Engineer: The target is a cyclic nucleotide-binding domain-containing protein from Bacteroidota: MDSDLHRTLSQLGRELSVKTLQTLIDVGDTVNRLYLIKEGGLVLNHVHPKTGEERAINFFIPGFHPIATAAEPYYLGTPSIYTLKAFTPTQLVELTKPDFDAFVNSSPWAAQMQDIGVRALLEKNTLRAMLISLSSLEMLQYLQEHYPAILQQVPSKYIADFLGISPQWLSKLKHQL

The starting minibinder is: GTTDEEDTLLLVSLLTMIDKALIALLDVLDEKGEPSEEVKEWYRRVLREVQEALNDFLEEKAQ

In silico complex, binder last:
């Protein structure tokens, strides 16, 4: 992220410190906030409507797409079917949707913010598509070489869910590195 | 081109396609431990379609 944009967003919102497993968005919430991650990390979980089981469908860290929300309810105004939680002690800037929308609409950053969002979605989708086609060893070697921060900072359970693979299998492979 | 609202709705729909496909794949993992090759190929196809749509979006905006 551009350092001037990061500084500007940091000044636009309010600083917030959250603990491990602290919930920022819960099921049923109206989602009208987004978060810039300065340190730590957040996980977005889908919550099964019958069992309440949570599965990680996305994660956010400073070095890998640091702007987080539950995008579907944020943009559509529908009640959230997701939770957003910290998976480690985390430092954030909280921005409201009205303030963020006003900032983007009234500044030269509008095209850059859209580009950041689209490229983040593209990079995460490309990672999923490539890794489901690789062998177990190839996948782990690729993550270690190109995304070491993910392996170092994100719990294996959430990496496995996000990639659509078995968490037990991923955990076993990480012990072989 | 399209309006900013239309662009946002397109991008959210692509995100939702990925999220729903991943949730369905995770349900299969929970029930069977490993998805069949048919399920994996369906998932790859969804991801490829979204990737192509995102690339097309970026190319249109660069013009």
């Amino acid at each position: 992220m551009d350092s001037d944009l990061h500084r500007t967003l940091s000044q636009l919102g309010r600083e917030l410190s959250v603990k491990t497993l602290q919930t920022l968005i819960d099921v049923g919430d109206t989602v009208n906030r987004l978060y810039l991650i300065k340190e730590g990390g957040l996980v977005l979980n889908h919550v099964h409507p019958k069992t309440g089981e949570e599965r990680a469908i996305n994660f956010f860290i400073p070095g890998f797409h640091p702007i987080a929300t539950a995008a579907e309810p944020y943009y559509l105004g529908t009640p959230s079917i997701y939770t957003l939680k910290a998976f480690t002690p985390t430092q954030l800037v909280e921005l409201t949707k009205p303030d963020f929308d006003a900032f983007v609409n009234s500044s030269p950053w509008a095209a850059q913010m859209q580009d950041i969002g689209v490229r983040a979605l593209l990079e995460k989708n490309t990672l999923r598509a490539m890794l489901i086609s690789l062998s177990s060893l190839e996948m782990l070697q690729y993550l270690q070489e190109h995304y070491p921060a993910i392996l170092q900072q994100v719990p294996s359970k959430y990496i496995a869910d996000f990639l659509g693979i078995s968490p037990q299998w991923l955990s076993k492979l990480k012990h072989q590195l | 081109g399209t309006t900013d609202e239309e662009d946002t709705l397109l991008l959210v729909s692509l995100l939702t396609m990925i999220d729903k496909a991943l949730i369905a794949l995770l349900d299969v993992l929970d029930e069977k431990g490993e998805p069949s090759e048919e399920v994996k190929e369906w998932y790859r196809r969804v991801l490829r379609e979204v990737q192509e749509a995102l690339n097309d979006f970026l190319e249109e905006k660069a013009q």

Analyst: All structures and binding changes here come from computational prediction, not laboratory measurement.

Engineer: What is your verdict on the binder replacements L to Y at position 11 and R to M at position 44: help, hindrance, or neither?

Analyst: Neither, by prediction, so the start remains the incumbent. On the first helix, Y11 keeps the target's V118 and adds Y75, G117 and L121. On the second, M44 trades a hydrogen bond to target S133 for packing against A129. Gains and losses may cancel.

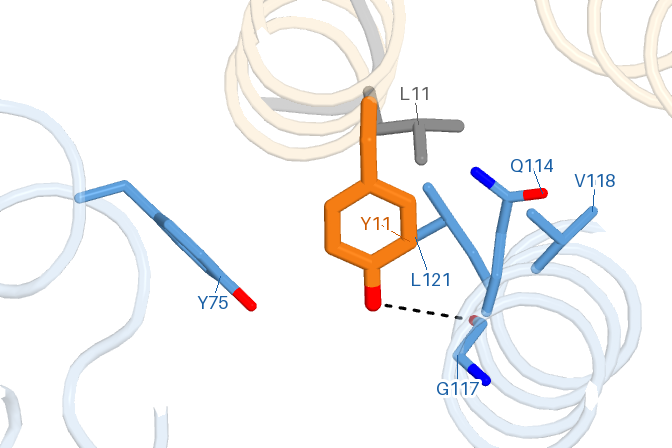
L to Y at position 11, old side chain gray and new orange, with target Y75, V118 and L121 in blue. Dashes in these pictures mark polar contacts in a single prediction; the discussion ignores those that don't recur across predictions.

Engineer: Does L to K at position 15, with D to I at position 19, sacrifice binding strength?

Analyst: Yes, predicted strength falls sharply. In the incumbent, L15 lies against target A71 and L121, and D19 against I57. The variant cannot be placed reliably, so its contacts offer no explanation.

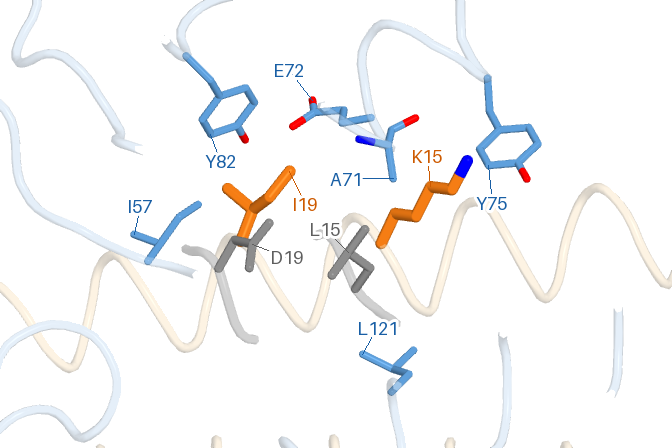
L to K at position 15 and D to I at position 19, overlaid on the earlier pose beside target I57, A71 and L121.

Engineer: Up, down, or flat: binding after D to R at position 19 and I to Y at position 23?

Analyst: Far down, in the prediction. The original residues touch target I57 and H46, but the new arrangement is uncertain. Like the previous step, this removes the binder's D19 and makes its first helix more positive, which may suit this surface poorly.

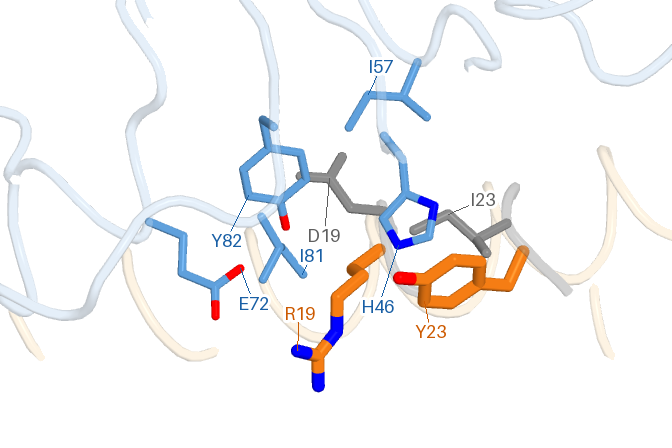
D to R at position 19 and I to Y at position 23, overlaid on the earlier pose beside target H46 and I57.

Engineer: Do L to R at position 9 and Y to F at position 43 undermine what the incumbent does well?

Analyst: Yes, predicted binding weakens. R9 loses a marginal contact with target L76, while F43 keeps I132 and adds R128. Those small changes do not explain the decline.

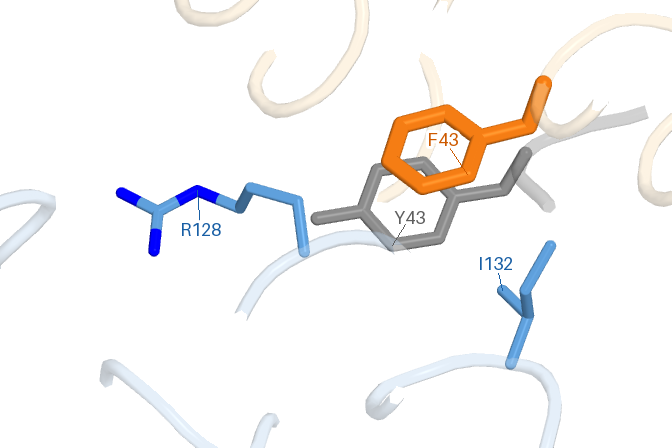
Y to F at position 43, with target R128 and I132.

Engineer: Do L to Q at position 26 and L to K at position 58 make the association less stable?

Analyst: No, it is predicted to be more stable, and this becomes the incumbent. Q26 still rests against target R55, and its amide adds hydrogen bonds to the backbone of A56 and D161, which leucine's side chain cannot make. K58 keeps target V118 and adds L122. Elsewhere, binder D19 gains a salt bridge to target R128. Either replacement could be responsible.

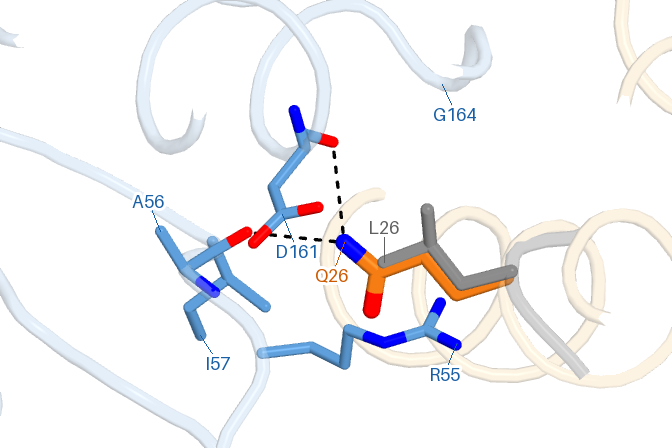
L to Q at position 26, with target R55, A56 and D161.

Engineer: What follows from Q to E at position 26 and L to T at position 29?

Analyst: Decline, as modelled. E26 loses those backbone hydrogen bonds, plausibly because a carboxylate cannot donate them. In the binder's loop, the shorter T29 gives up leucine's contacts with target G164 and I165.

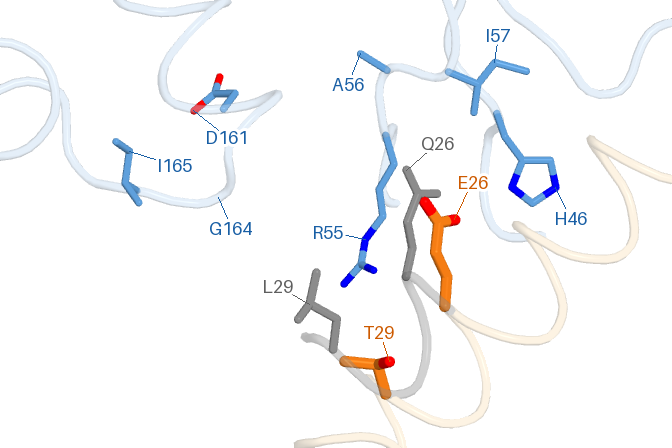
Q to E at position 26 and L to T at position 29, with target R55, D161, G164 and I165.

Engineer: Is L to H at position 22, with Q back to L at position 26, a help or a hindrance?

Analyst: A predicted help, and both carry forward. L22 only packed against target I57, R128 and F162, whereas H22 hydrogen-bonds to R128 and the backbone of D161 and F162. L26 gives up glutamine's hydrogen bonds but lies against target R55, D161 and G164. Histidine may satisfy polar groups that leucine merely covered.

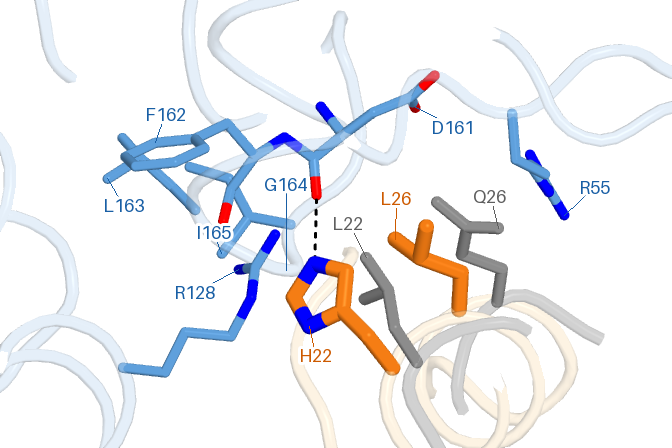
L to H at position 22 and Q to L at position 26, with target R55, R128, D161 and F162.

Engineer: Is strength sacrificed by K to W at position 32 and V to Y at position 50?

Analyst: Yes, the computed loss is large. The binder's loop loses K32's contact with target W169, and tryptophan finds no lasting partner. Y50 touches target N125 as valine did, but its bulk may displace binder I18, which loses N125.

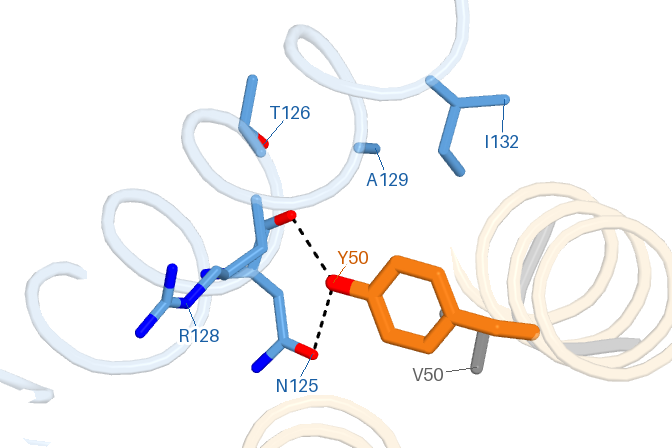
V to Y at position 50, with the old binder overlaid on the new pose near target N125 and R128.

Engineer: Which way does binding go with I to H at position 23 and L to H at position 26?

Analyst: Steeply down, by prediction. H23 adds hydrogen bonds to target H46 and the E53 backbone, and H26 to the D161 backbone. However, binder D27 loses its salt bridge to target R55, and binder L25 and L29 lose packing. The new bonds may not repay the cost of burying polar rings.

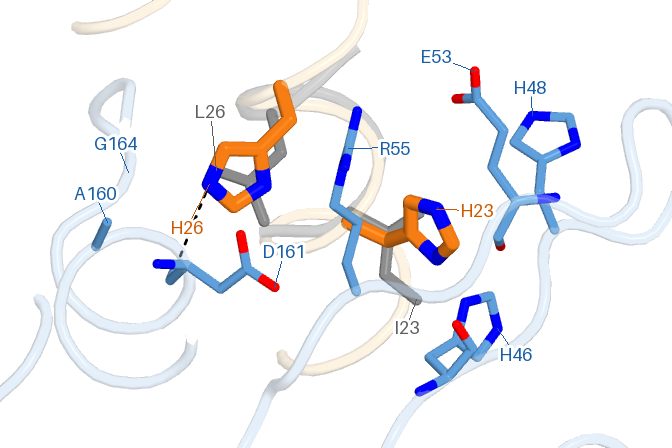
I to H at position 23 and L to H at position 26, with target H46, R55 and D161.

Engineer: Do T to N at position 16 and I to T at position 23 undermine the incumbent?

Analyst: No, the variant is predicted to keep pace, without displacing it. N16 hydrogen-bonds to target E72, which threonine only grazed. The smaller T23 keeps target H46 but loses I57, possibly an even trade.

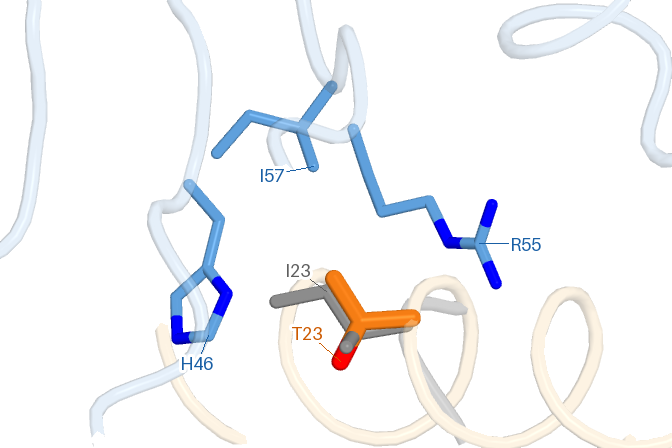
I to T at position 23, with target H46 and I57.

Engineer: Is the association less stable with D to P at position 19 and R to K at position 44?

Analyst: Yes, much less stable in the model. P19 loses aspartate's salt bridge to target K124, and proline may distort the helix, consistent with binder H22 losing target R128. K44 still touches target I132 but no longer hydrogen-bonds to its backbone.

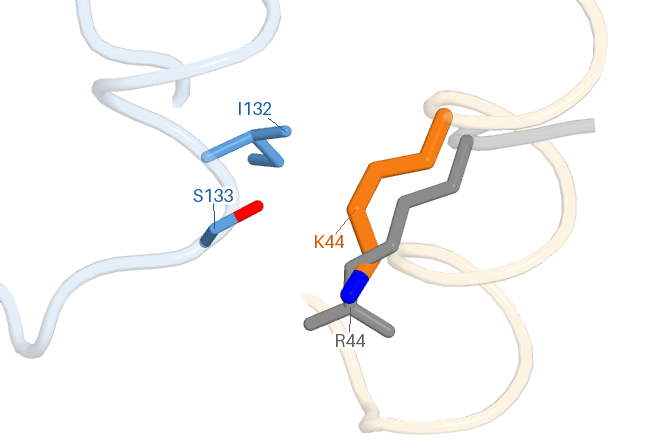
R to K at position 44, with target I132 and S133.

Engineer: Give me a verdict on the effect of L to K at position 26 and L to M at position 47.

Analyst: None, by prediction, so the incumbent stays. K26 exchanges some packing for hydrogen bonds to the target backbone at A56 and D161, acting as a donor like glutamine. M47 remains hydrophobic and keeps target R128 and A129.

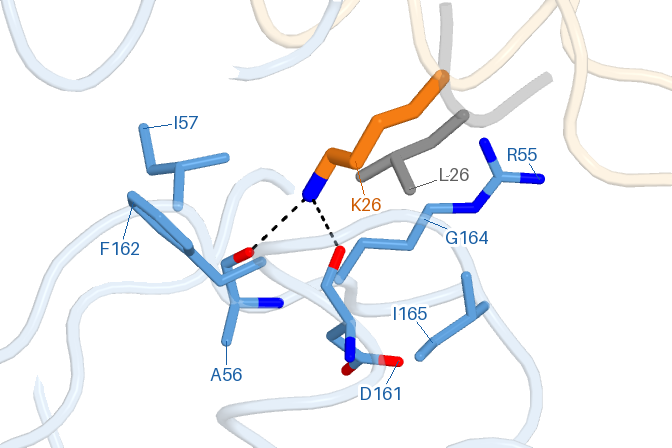
L to K at position 26, with target A56, D161 and G164.

Engineer: What is the verdict on P to M at position 35 and Y to V at position 43?

Analyst: Neither help nor hindrance is expected, and neither is kept. Loop position 35 hardly engages the target with either residue. V43 still reaches target I132, suggesting that this contact needs no aromatic ring.

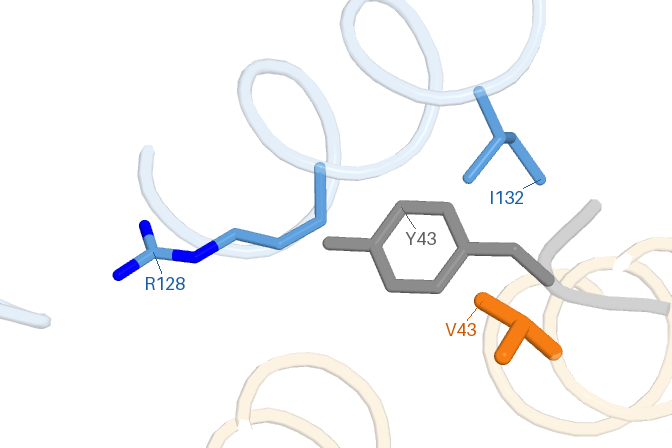
Y to V at position 43, with target R128 and I132.

Engineer: Do V to I at position 12 and L to E at position 26 cost binding strength?

Analyst: Yes, a great deal of predicted strength. I12 keeps target Y75 and L76, exchanging E72 for A71. E26 only skims target R55 and D161, where leucine packed, and binder D27 loses its salt bridge. Repulsion from target D161 could contribute to both declines involving this glutamate.

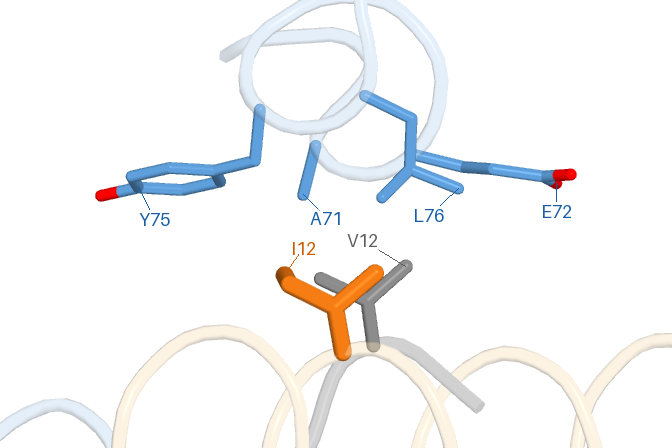
V to I at position 12, with target A71, Y75 and L76.

Engineer: Up, down, or flat after D to E at position 19 and K to M at position 32?

Analyst: Predicted binding is far down. In the incumbent, D19 pairs with target K124 and K32 rests on target W169. The variant has no trustworthy placement, so the cause is unclear, but preserving the charge at 19 does not protect this pair.

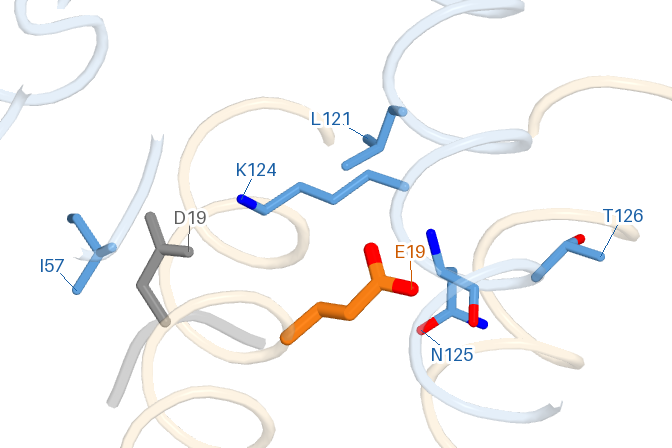
D to E at position 19, overlaid on the earlier pose beside target I57 and K124.

Engineer: Does V to M at position 12, with H to Y at position 22, undercut the incumbent?

Analyst: No, modelled binding holds level, and the incumbent stays. M12 retains only target Y75. Y22 loses the hydrogen bonds to target R128 and D161, keeps the one to F162, and adds packing against I57 and L131, which may compensate.

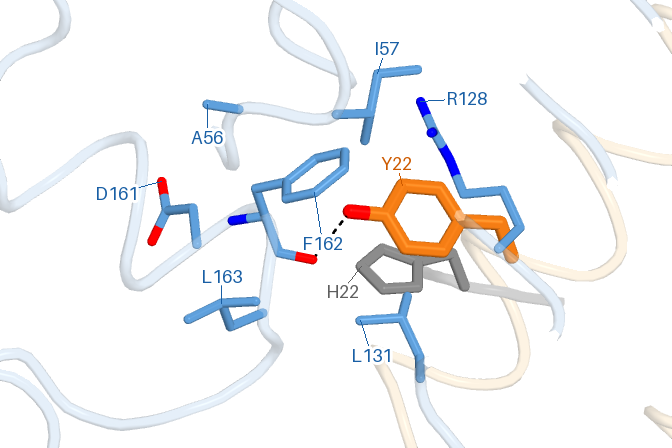
H to Y at position 22, with target I57, R128, L131 and F162.

Engineer: Do H to N at position 22 and L to N at position 47 destabilize the association?

Analyst: Yes, severely, according to the prediction. N22 keeps target R128 but loses the backbone bonds to D161 and F162. N47 adds hydrogen bonds to target N125 while losing packing against N125 and R128. Asparagine may be too small to fill either site.

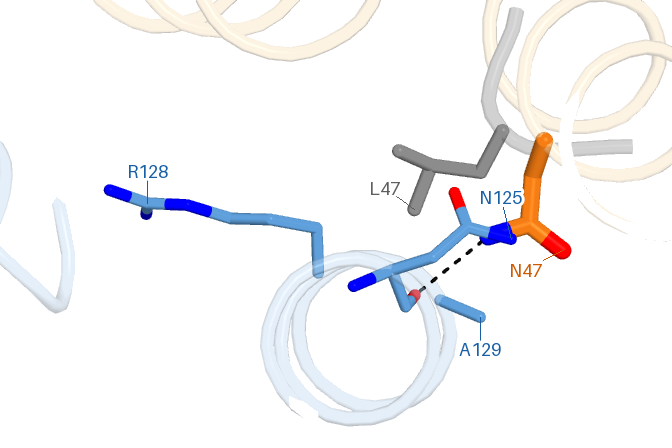
L to N at position 47, with target N125, R128 and A129.

Engineer: What comes of L to F at position 14 and L to I at position 47?

Analyst: Decline, in predicted binding. F14 loses a faint contact with target L121. I47 keeps target N125 and A129 but loses R128, so branching nearer the backbone may fit less well than leucine or methionine.

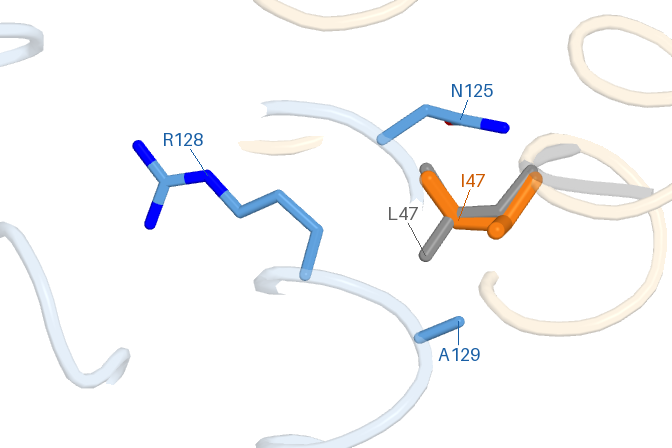
L to I at position 47, with target N125, R128 and A129.

Engineer: Help, hindrance, or neither: L to D at position 15 and K to I at position 58?

Analyst: A predicted help, making this the incumbent. Leucine only packed against target L121 and K124, while D15 keeps L121 and forms a salt bridge to K124, alongside binder D19. I58 retains target V118 and loses L122. Charge pairing would also fit the poor result with lysine at 15, though neither step isolates that position.

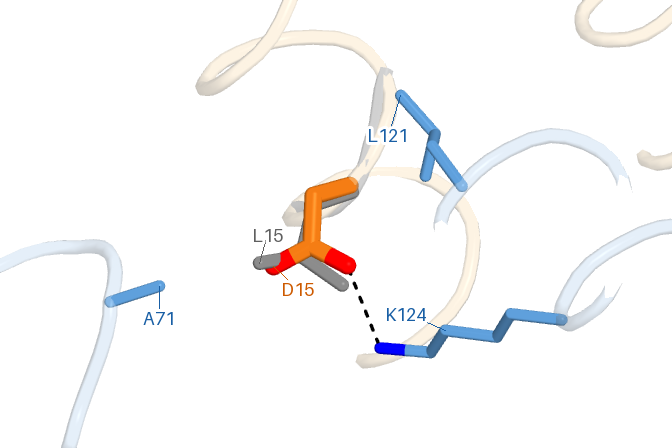
L to D at position 15, with target L121 and K124.

Engineer: Which design ranks best overall?

Analyst: The one carrying L to D at position 15, L to H at position 22 and L to I at position 58, predicted to bind far better than the start: GTTDEEDTLLLVSLDTMIDKAHIALLDVLDEKGEPSEEVKEWYRRVLREVQEALNDFIEEKAQ

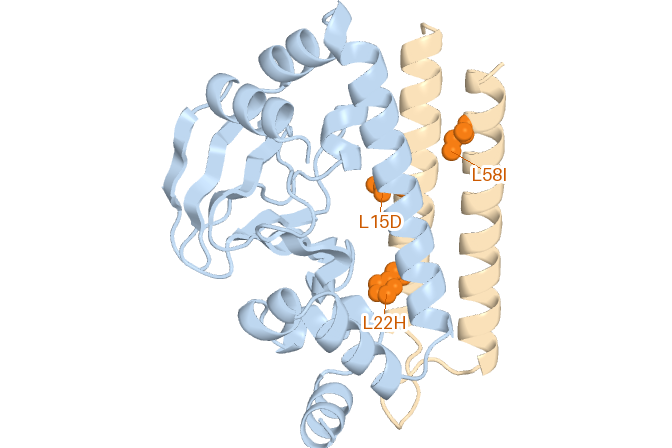
The final complex, target pale blue and binder pale orange, with side chains that differ from the start as orange spheres.

Engineer: What does this target want from a binder?

Analyst: The predictions favor polar anchors surrounded by hydrophobic packing, although paired replacements make each preference an inference. Aspartates at binder positions 15 and 19 meet target K124. Histidine at 22 bonds to target R128 and the D161 and F162 backbone, with tyrosine apparently tolerated. Position 26 suits leucine or a flexible donor such as glutamine or lysine, and 47 suits leucine or methionine against target R128 and A129. Nonpolar residues at 11, 54, 57 and 58 cover target V118, L121 and L122, while binder K32 rests on W169.

The predictions argue against replacing binder D19 or K32, and against lysine at 15, glutamate at 26, rings at 23 or 50, and asparagine or isoleucine at 47. Extra hydrogen bonds are no assured gain when they cost packing.